# Designing a minibinder for ComGF

The target is competence protein ComGF from Domibacillus aminovorans.

Target sequence: MFMACAASFPLLYDAAYRIVEASKSEKNTEWEIFIVQLRNELHQSSNWHISGGKLNYGVEGSITSISQYEDKLRRQINGQGHEVMLQNVKKATFALEGGKLYIHVTFQDGEEEGTSLYPFNQASS

Starting binder: DDDDDDDDEIKRRRKRFKKRRKEVRDFVIDALKKIIKNLEKYAEADDEFAEYLKKAIKALKKILKKLEKKTDMSLDELAHLLSAAIAIIAAAA

Here is the predicted structure of the unmutated complex.
């Protein structure tokens, strides 16, 4: 084996490591953006309920729903529209328990994310 | 009075990731340039190993050209090109 080829592998490893770390950071950010957007809308919403596997809530006289369509989570208003909220979704589940919304998403690459949300204003005594 | 700055925060995060992708791409480009330059030194020899290095260098230069042509490159594209470069060097070793 010649040292010229062997000297190349530390540089290749460093490059691969940087790509992997940046990729993890991007995935986390798209999930965080989705949760921030959802939390902000839910903060101004009412009548959270889950029907047919969809998250439904009222905003300013309209009914908004978040549901999985193909490999995406999409938002619809009054059953219309196709606003993509999250991509690369393999399976998303919503559950309401004790006034808290539980969200779990498995992505196409097998990574999982989950969180719980509740209206900030309804936390007061 | 900054309670509704979430949209600005999202834009800042996305801009930072675009910047980070460019920084990672530039690192890959610099690494390949160093590797090619080093391999070119050994490819000047007059033997059978030098001919395999010349083929590897030619393939690596094609990858470098692809990297330099596109500045807004996804991390998946970077990973694919880096994997191709690793395979070329491993086959020459």

Every structure and binding outcome here comes from prediction, not measurement.

## Variant 1: R13Q, R20E, V28I, L75I

Problem: How do R13Q, R20E, V28I and L75I affect the starting binder, the first parent?

Solution: Affinity is expected to stay about the same. Binder Gln13 gains packing on target Thr29 and Ile33, and Ile28 on target Ile19, while positions 20 and 75 lose packing on target Ala22 and Glu26, respectively. These shifts may cancel, and the parent stays.

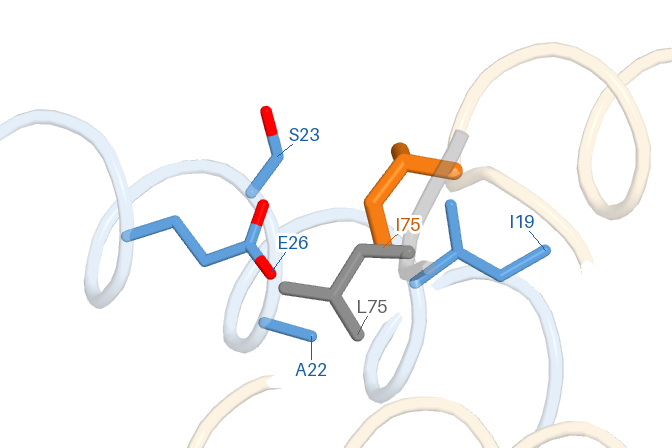
L75I near target Ile19, Ala22, Ser23 and Glu26, with the old side chain gray, the new one orange and target residues blue. In every panel, a dashed line is a polar contact in that particular model; the discussion ignores those that don't recur across predictions.

## Variant 2: A92S

Problem: What does A92S, in binder helix 3, do?

Solution: It is expected to leave affinity unchanged. Alanine and serine both just graze target Cys5, which binder Ile89 now also packs against. The added hydroxyl finds no hydrogen-bond partner on the target.

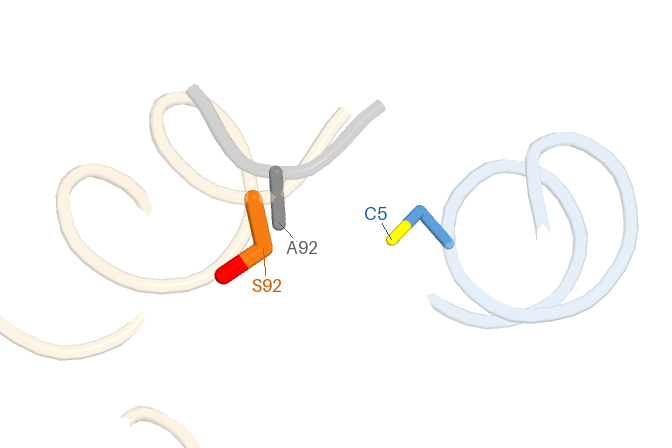
A92S beside target Cys5.

## Variant 3: L75M

Problem: Does L75M in helix 3 make a difference?

Solution: No real change in affinity is expected. The flexible methionine keeps leucine's contacts with target Ala22 and Ser23 and trades Glu26 for Ile19, apparently an even exchange.

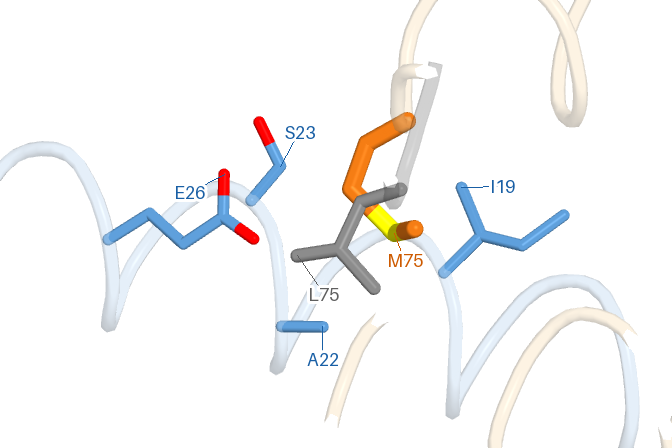
L75M with target Ile19, Ala22, Ser23 and Glu26.

## Variant 4: D6Y, R21N, V24Q, A93I

Problem: What follows from D6Y, R21N, V24Q and A93I?

Solution: The set is expected to reduce affinity greatly, and no reliable complex emerges. In the parent, binder Arg21 forms a salt bridge with target Glu26, Val24 packs on target Arg18 and Ile19, and Ala93 on target Cys5. Neutral asparagine cannot keep that bridge, but no single mutation can be blamed.

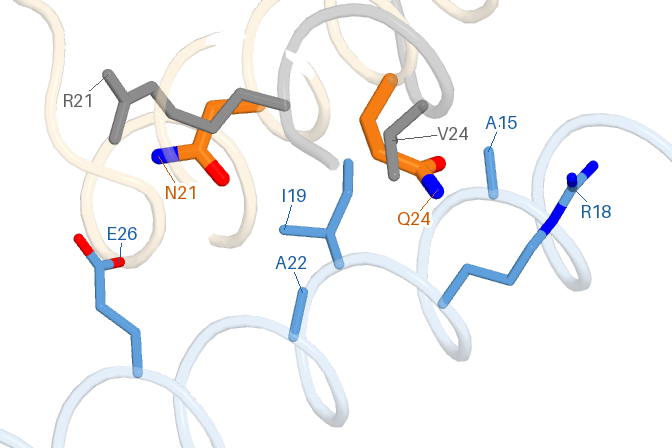
V24Q and R21N near target Ala15, Arg18, Ile19, Ala22 and Glu26.

## Variant 5: R14E, F17L, K34D, I89H

Problem: How does the binder fare with R14E, F17L, K34D and I89H?

Solution: A large reduction in affinity is expected, with the binder's placement uncertain. R14E reverses a charge that pairs with target Glu30, and I89H puts a polar ring where isoleucine meets target Ser8, Phe9 and Leu12. Either could hurt, as could the other two mutations.

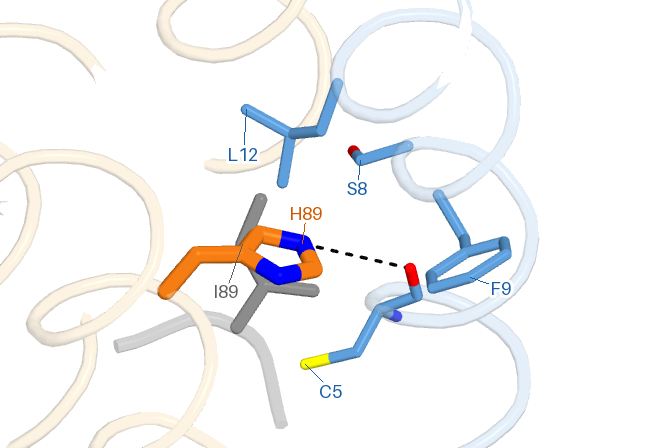
I89H near target Cys5, Ser8, Phe9 and Leu12.

## Variant 6: V28Q

Problem: What happens with V28Q in helix 1?

Solution: Expected affinity holds steady. Valine only brushes target Ala15 and Ile19, and glutamine only Ile19, so there is probably little to lose. Packing on target Ile19 passes from binder Leu78 to Ala79.

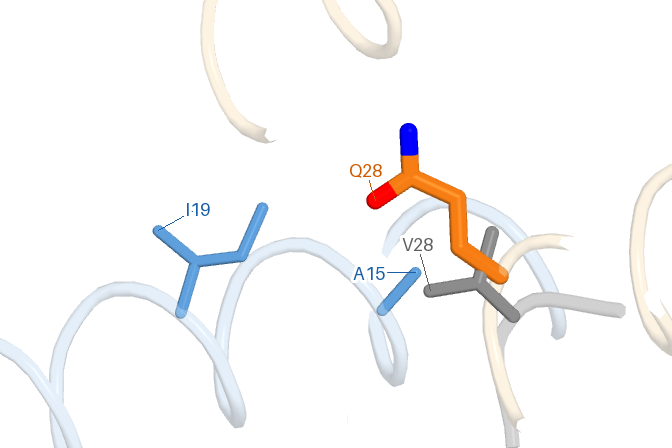
V28Q beside target Ala15 and Ile19.

## Variant 7: D6N, R14K, L78A, A79H

Problem: What is the effect of D6N, R14K, L78A and A79H?

Solution: They are expected to reduce affinity, and the binder has no dependable placement. L78A shortens a side chain resting on target Ile19, while A79H adds bulk nearby, which may disturb that patch. R14K also alters the partner of target Glu30, so the cause is unresolved.

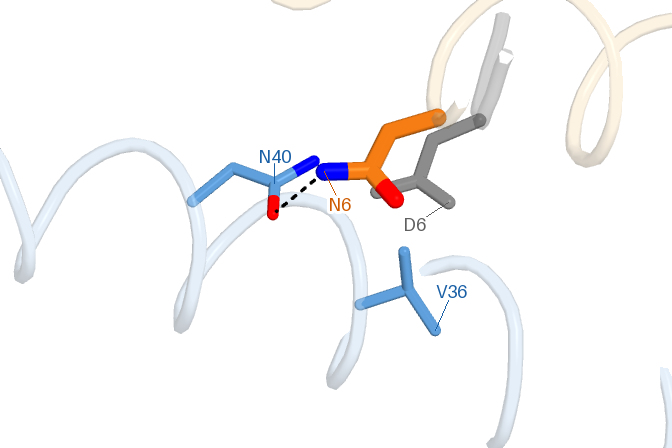
D6N near target Val36 and Asn40.

## Variant 8: F17I

Problem: How does F17I in helix 1 change binding?

Solution: It is expected to enhance affinity greatly, and this variant becomes the parent. Phenylalanine lies on target Ser25, Glu26 and Thr29, whereas isoleucine covers Glu26, Thr29 and Glu30. Binder Arg13 gains packing on target Ile33, and binder Asp3 a hydrogen bond to target Gln44. The smaller, branched side chain may let the helices settle together better, despite losing the Arg14 bridge to target Glu30 and the Val24 contact with target Arg18.

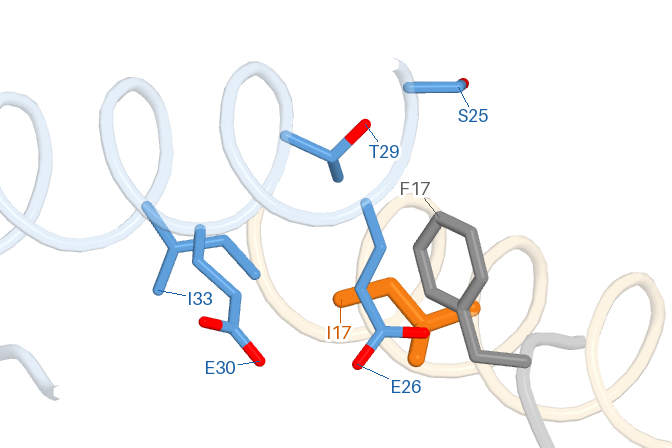
F17I with target Ser25, Glu26, Thr29, Glu30 and Ile33.

## Variant 9: I10V, R20H, R21P, L53K

Problem: What do I10V, R20H, R21P and L53K do to this parent?

Solution: Together they are expected to reduce affinity sharply, leaving no credible complex. Proline at 21 removes the bridge to target Glu26 and may distort helix 1. The others alter residues that pack on target Ile33, Val36, Gln37, Ala22 and Met1, so several causes are plausible.

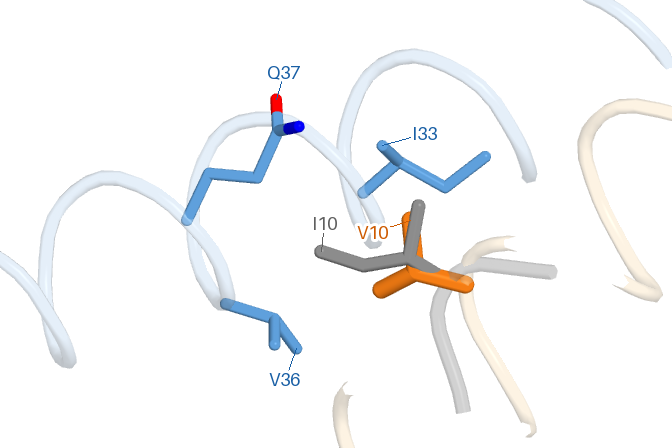
I10V near target Ile33, Val36 and Gln37.

## Variant 10: I10Q

Problem: What comes of I10Q in helix 1?

Solution: This mutation is expected to reduce affinity greatly. Isoleucine packs on target Ile33, Val36 and Gln37, but glutamine loses Val36. A polar amide probably suits this largely hydrophobic patch poorly, and a new hydrogen bond from binder Arg13 to the backbone of target Glu32 does not compensate.

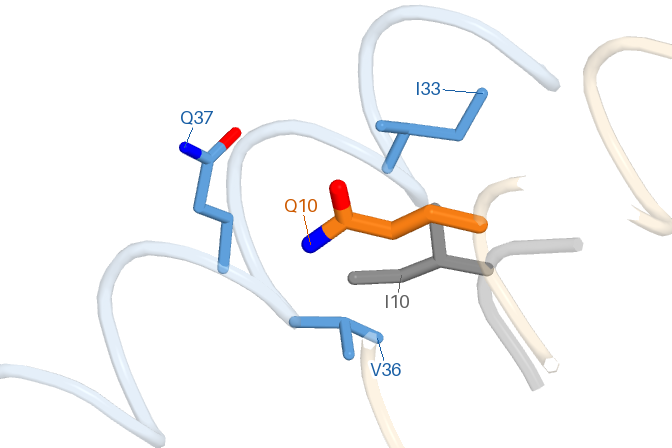
I10Q with target Ile33, Val36 and Gln37.

## Variant 11: D6Q, R13W, I17F, F49L

Problem: How do D6Q, R13W, I17F and F49L compare with the parent?

Solution: They are expected to reduce affinity substantially. Binder Trp13 lacks arginine's salt bridge to target Glu32, although Gln6 adds a hydrogen bond to target Asn40 and Leu49 still meets target Met1. Restored Phe17 touches target Ser25 again. Variant 8 makes that reversal a likely contributor, though it is not isolated here.

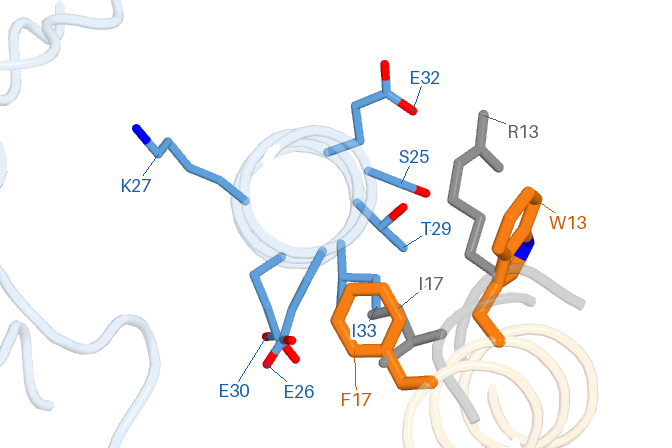
I17F and R13W near target Ser25, Glu26, Thr29, Glu30, Glu32 and Ile33.

## Variant 12: V24A

Problem: Does V24A in helix 1 matter?

Solution: Affinity is expected to remain similar. Alanine gives up valine's packing on target Ile19, and binder Arg20 leaves target Ala22. However, binder Val28 picks up Ile19 and binder Arg16 bridges to target Glu32, which may offset the losses.

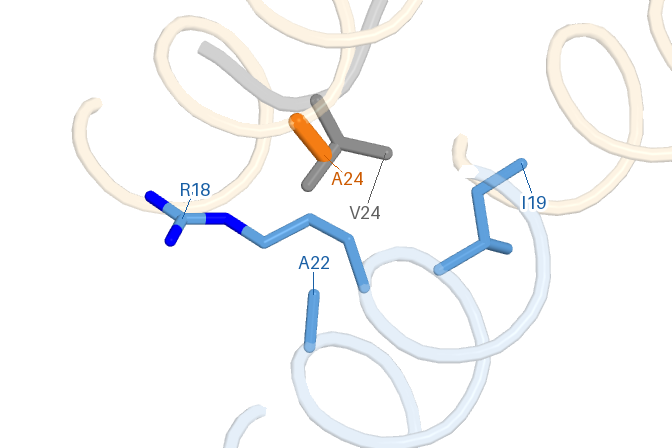
V24A beside target Arg18, Ile19 and Ala22.

## Variant 13: R20N, V24T, I35T, I86M

Problem: What results from R20N, V24T, I35T and I86M?

Solution: The combination is expected to enhance affinity and becomes the parent. Binder Asn20 adds a hydrogen bond to the backbone of target Ala22, and Thr24 reaches target Arg18 and Ala22 as well as Ile19. Binder Arg16 also bridges to target Glu32. Met86 keeps target Leu12, while Thr35 and Ile89 loosen around target Ser8 and Leu12. A closer fit mid-helix may outweigh that loosening, but the credit belongs to the set.

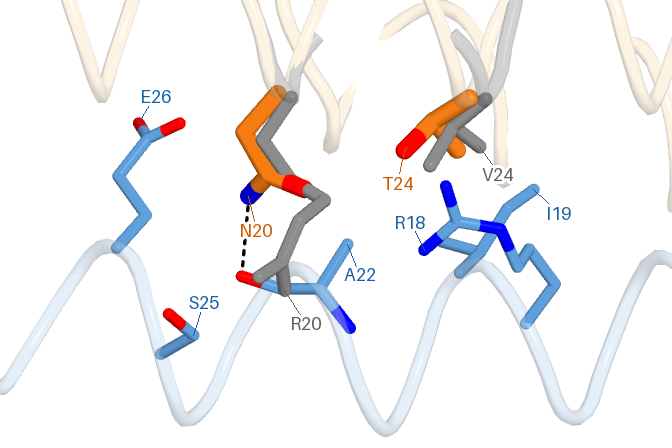
V24T and R20N with target Arg18, Ile19, Ala22, Ser25 and Glu26.

## Variant 14: L39F

Problem: How does L39F in helix 1 perform?

Solution: It is expected to leave affinity much as it is. The larger ring adds target Cys5 to leucine's contact with Ala4, and binder Asn38 gains a hydrogen bond to target Ser8. The contacts do not explain the lack of benefit.

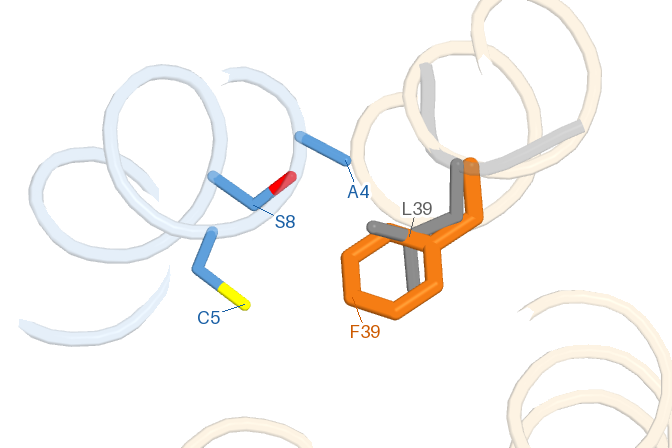
L39F near target Ala4, Cys5 and Ser8.

## Variant 15: R21E, F27A, F49Y, A79K

Problem: What should one expect from R21E, F27A, F49Y and A79K?

Solution: The expected effect is to reduce affinity. Binder Glu21 replaces the bridge to target Glu26 with a like charge, and Ala27 loses target Asp14 and Ala15, keeping only Arg18. Contacts at 49 and 79 persist, so repulsion and lost packing are the main suspects.

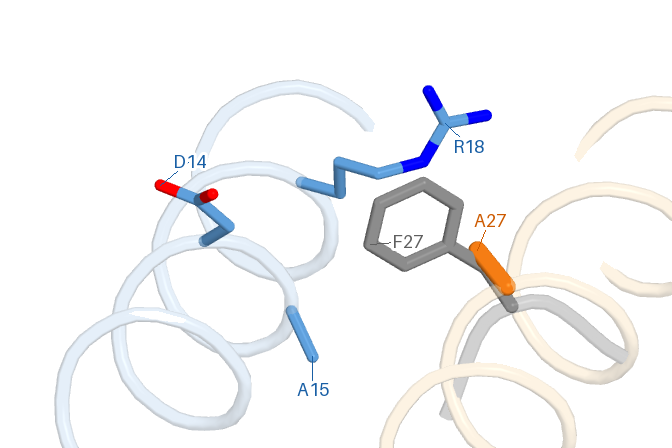
F27A with target Asp14, Ala15 and Arg18.

## Variant 16: I10V, R21S, T24M, A93H

Problem: Where do I10V, R21S, T24M and A93H leave the binder?

Solution: They are expected to reduce affinity steeply, with no trustworthy arrangement of the chains. Binder Ser21 cannot form a salt bridge with target Glu26, and Val10 offers less surface to target Val36 and Gln37. Met24 and His93 might crowd target Ile19 and Cys5. These effects cannot be separated.

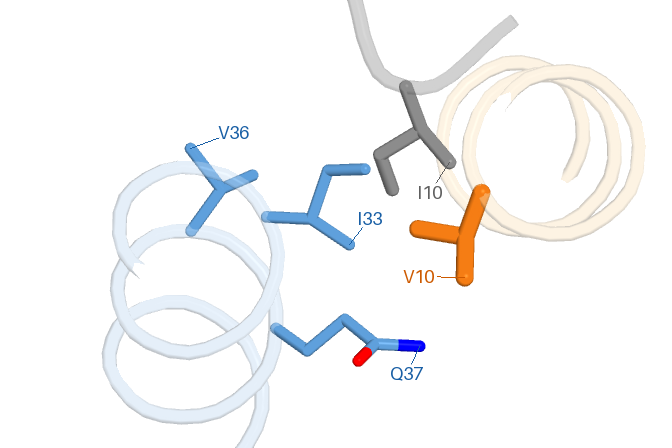
I10V beside target Ile33, Val36 and Gln37.

## Variant 17: R16K, F27A, N38L, L82V

Problem: How do R16K, F27A, N38L and L82V affect binding?

Solution: Little change in affinity is expected. Binder Lys16 loses the bridge to target Glu32, Ala27 again keeps only target Arg18, and Val82 loses target Leu12 and Ala15. New packing by binder Leu38, Leu78 and Ala85 on target Ala7, Ile19 and Leu12, respectively, may compensate. Phe27 thus appears dispensable in this combination.

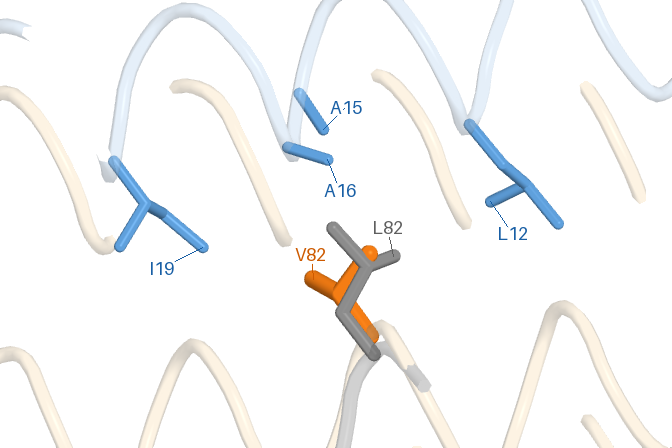
L82V with target Leu12, Ala15, Ala16 and Ile19.

## Variant 18: R21E

Problem: What does R21E do alone?

Solution: On its own it is expected to reduce affinity. Glutamate still touches target Glu26, but an attractive salt bridge gives way to neighboring negative charges. This could be enough to account for variant 15.

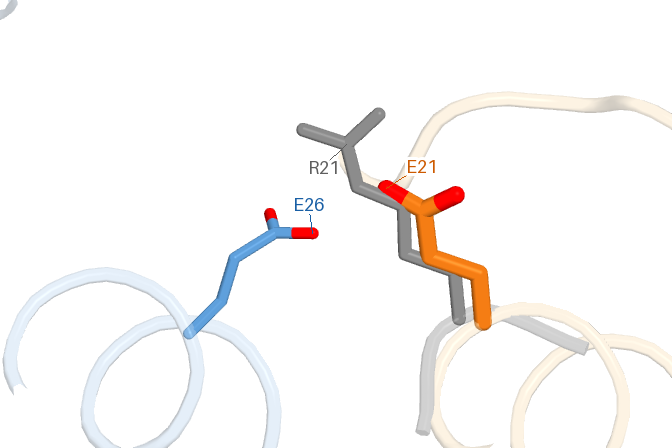
R21E beside target Glu26.

## Variant 19: R13L, A31S, Y52K, L78M

Problem: What is the outcome of R13L, A31S, Y52K and L78M?

Solution: These mutations are expected to enhance affinity and are carried forward. Binder Leu13 gives up the bridge to target Glu32 but still packs on Thr29, Glu32 and Ile33, a surface that may suit a compact hydrophobic residue. Binder Ser31 and Met78 only skim the target, and position 52 has no consistent contact before or after. No mutation is isolated, and the contacts do not clearly explain the gain.

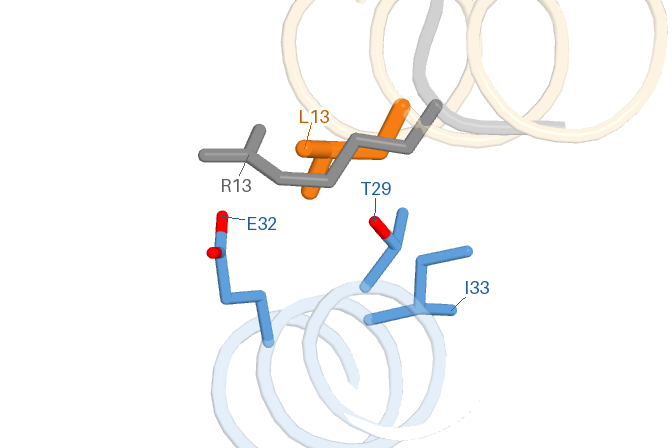
R13L with target Thr29, Glu32 and Ile33.

## The final design

Variant 19 is the best overall, with a confidently modelled interface and much higher expected affinity than the start. It carries R13L, F17I, R20N, V24T, A31S, I35T, Y52K, L78M and I86M.

Final binder: DDDDDDDDEIKRLRKRIKKNRKETRDFVIDSLKKTIKNLEKYAEADDEFAEKLKKAIKALKKILKKLEKKTDMSLDEMAHLLSAAMAIIAAAA

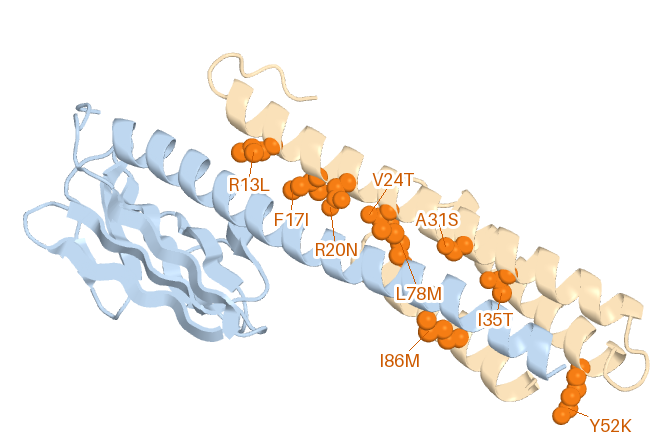
The final complex, with the target pale blue, the binder pale orange and side chains that differ from the start as orange spheres.

## What this target wants

The predictions favor binder helices 1 and 3 lying along the target's helical surface. Single mutations give the clearest preferences: hydrophobic isoleucine at binder position 10 against target Val36 and Gln37, isoleucine over phenylalanine at 17 against target Glu26 and Thr29, and positively charged arginine at 21 opposite target Glu26.

Leu13 and the small polar Asn20 and Thr24 are favored only as parts of combinations. In helix 3, hydrophobic binder Leu75, Leu82, Met86 and Ile89 cover the target from Ala22 back to Cys5, although conservative changes at 75 and 82 appear tolerable.

The predictions argue against glutamine at binder position 10, phenylalanine at 17 and negative charge at 21. Extra contacts alone, as with L39F, need not raise expected affinity.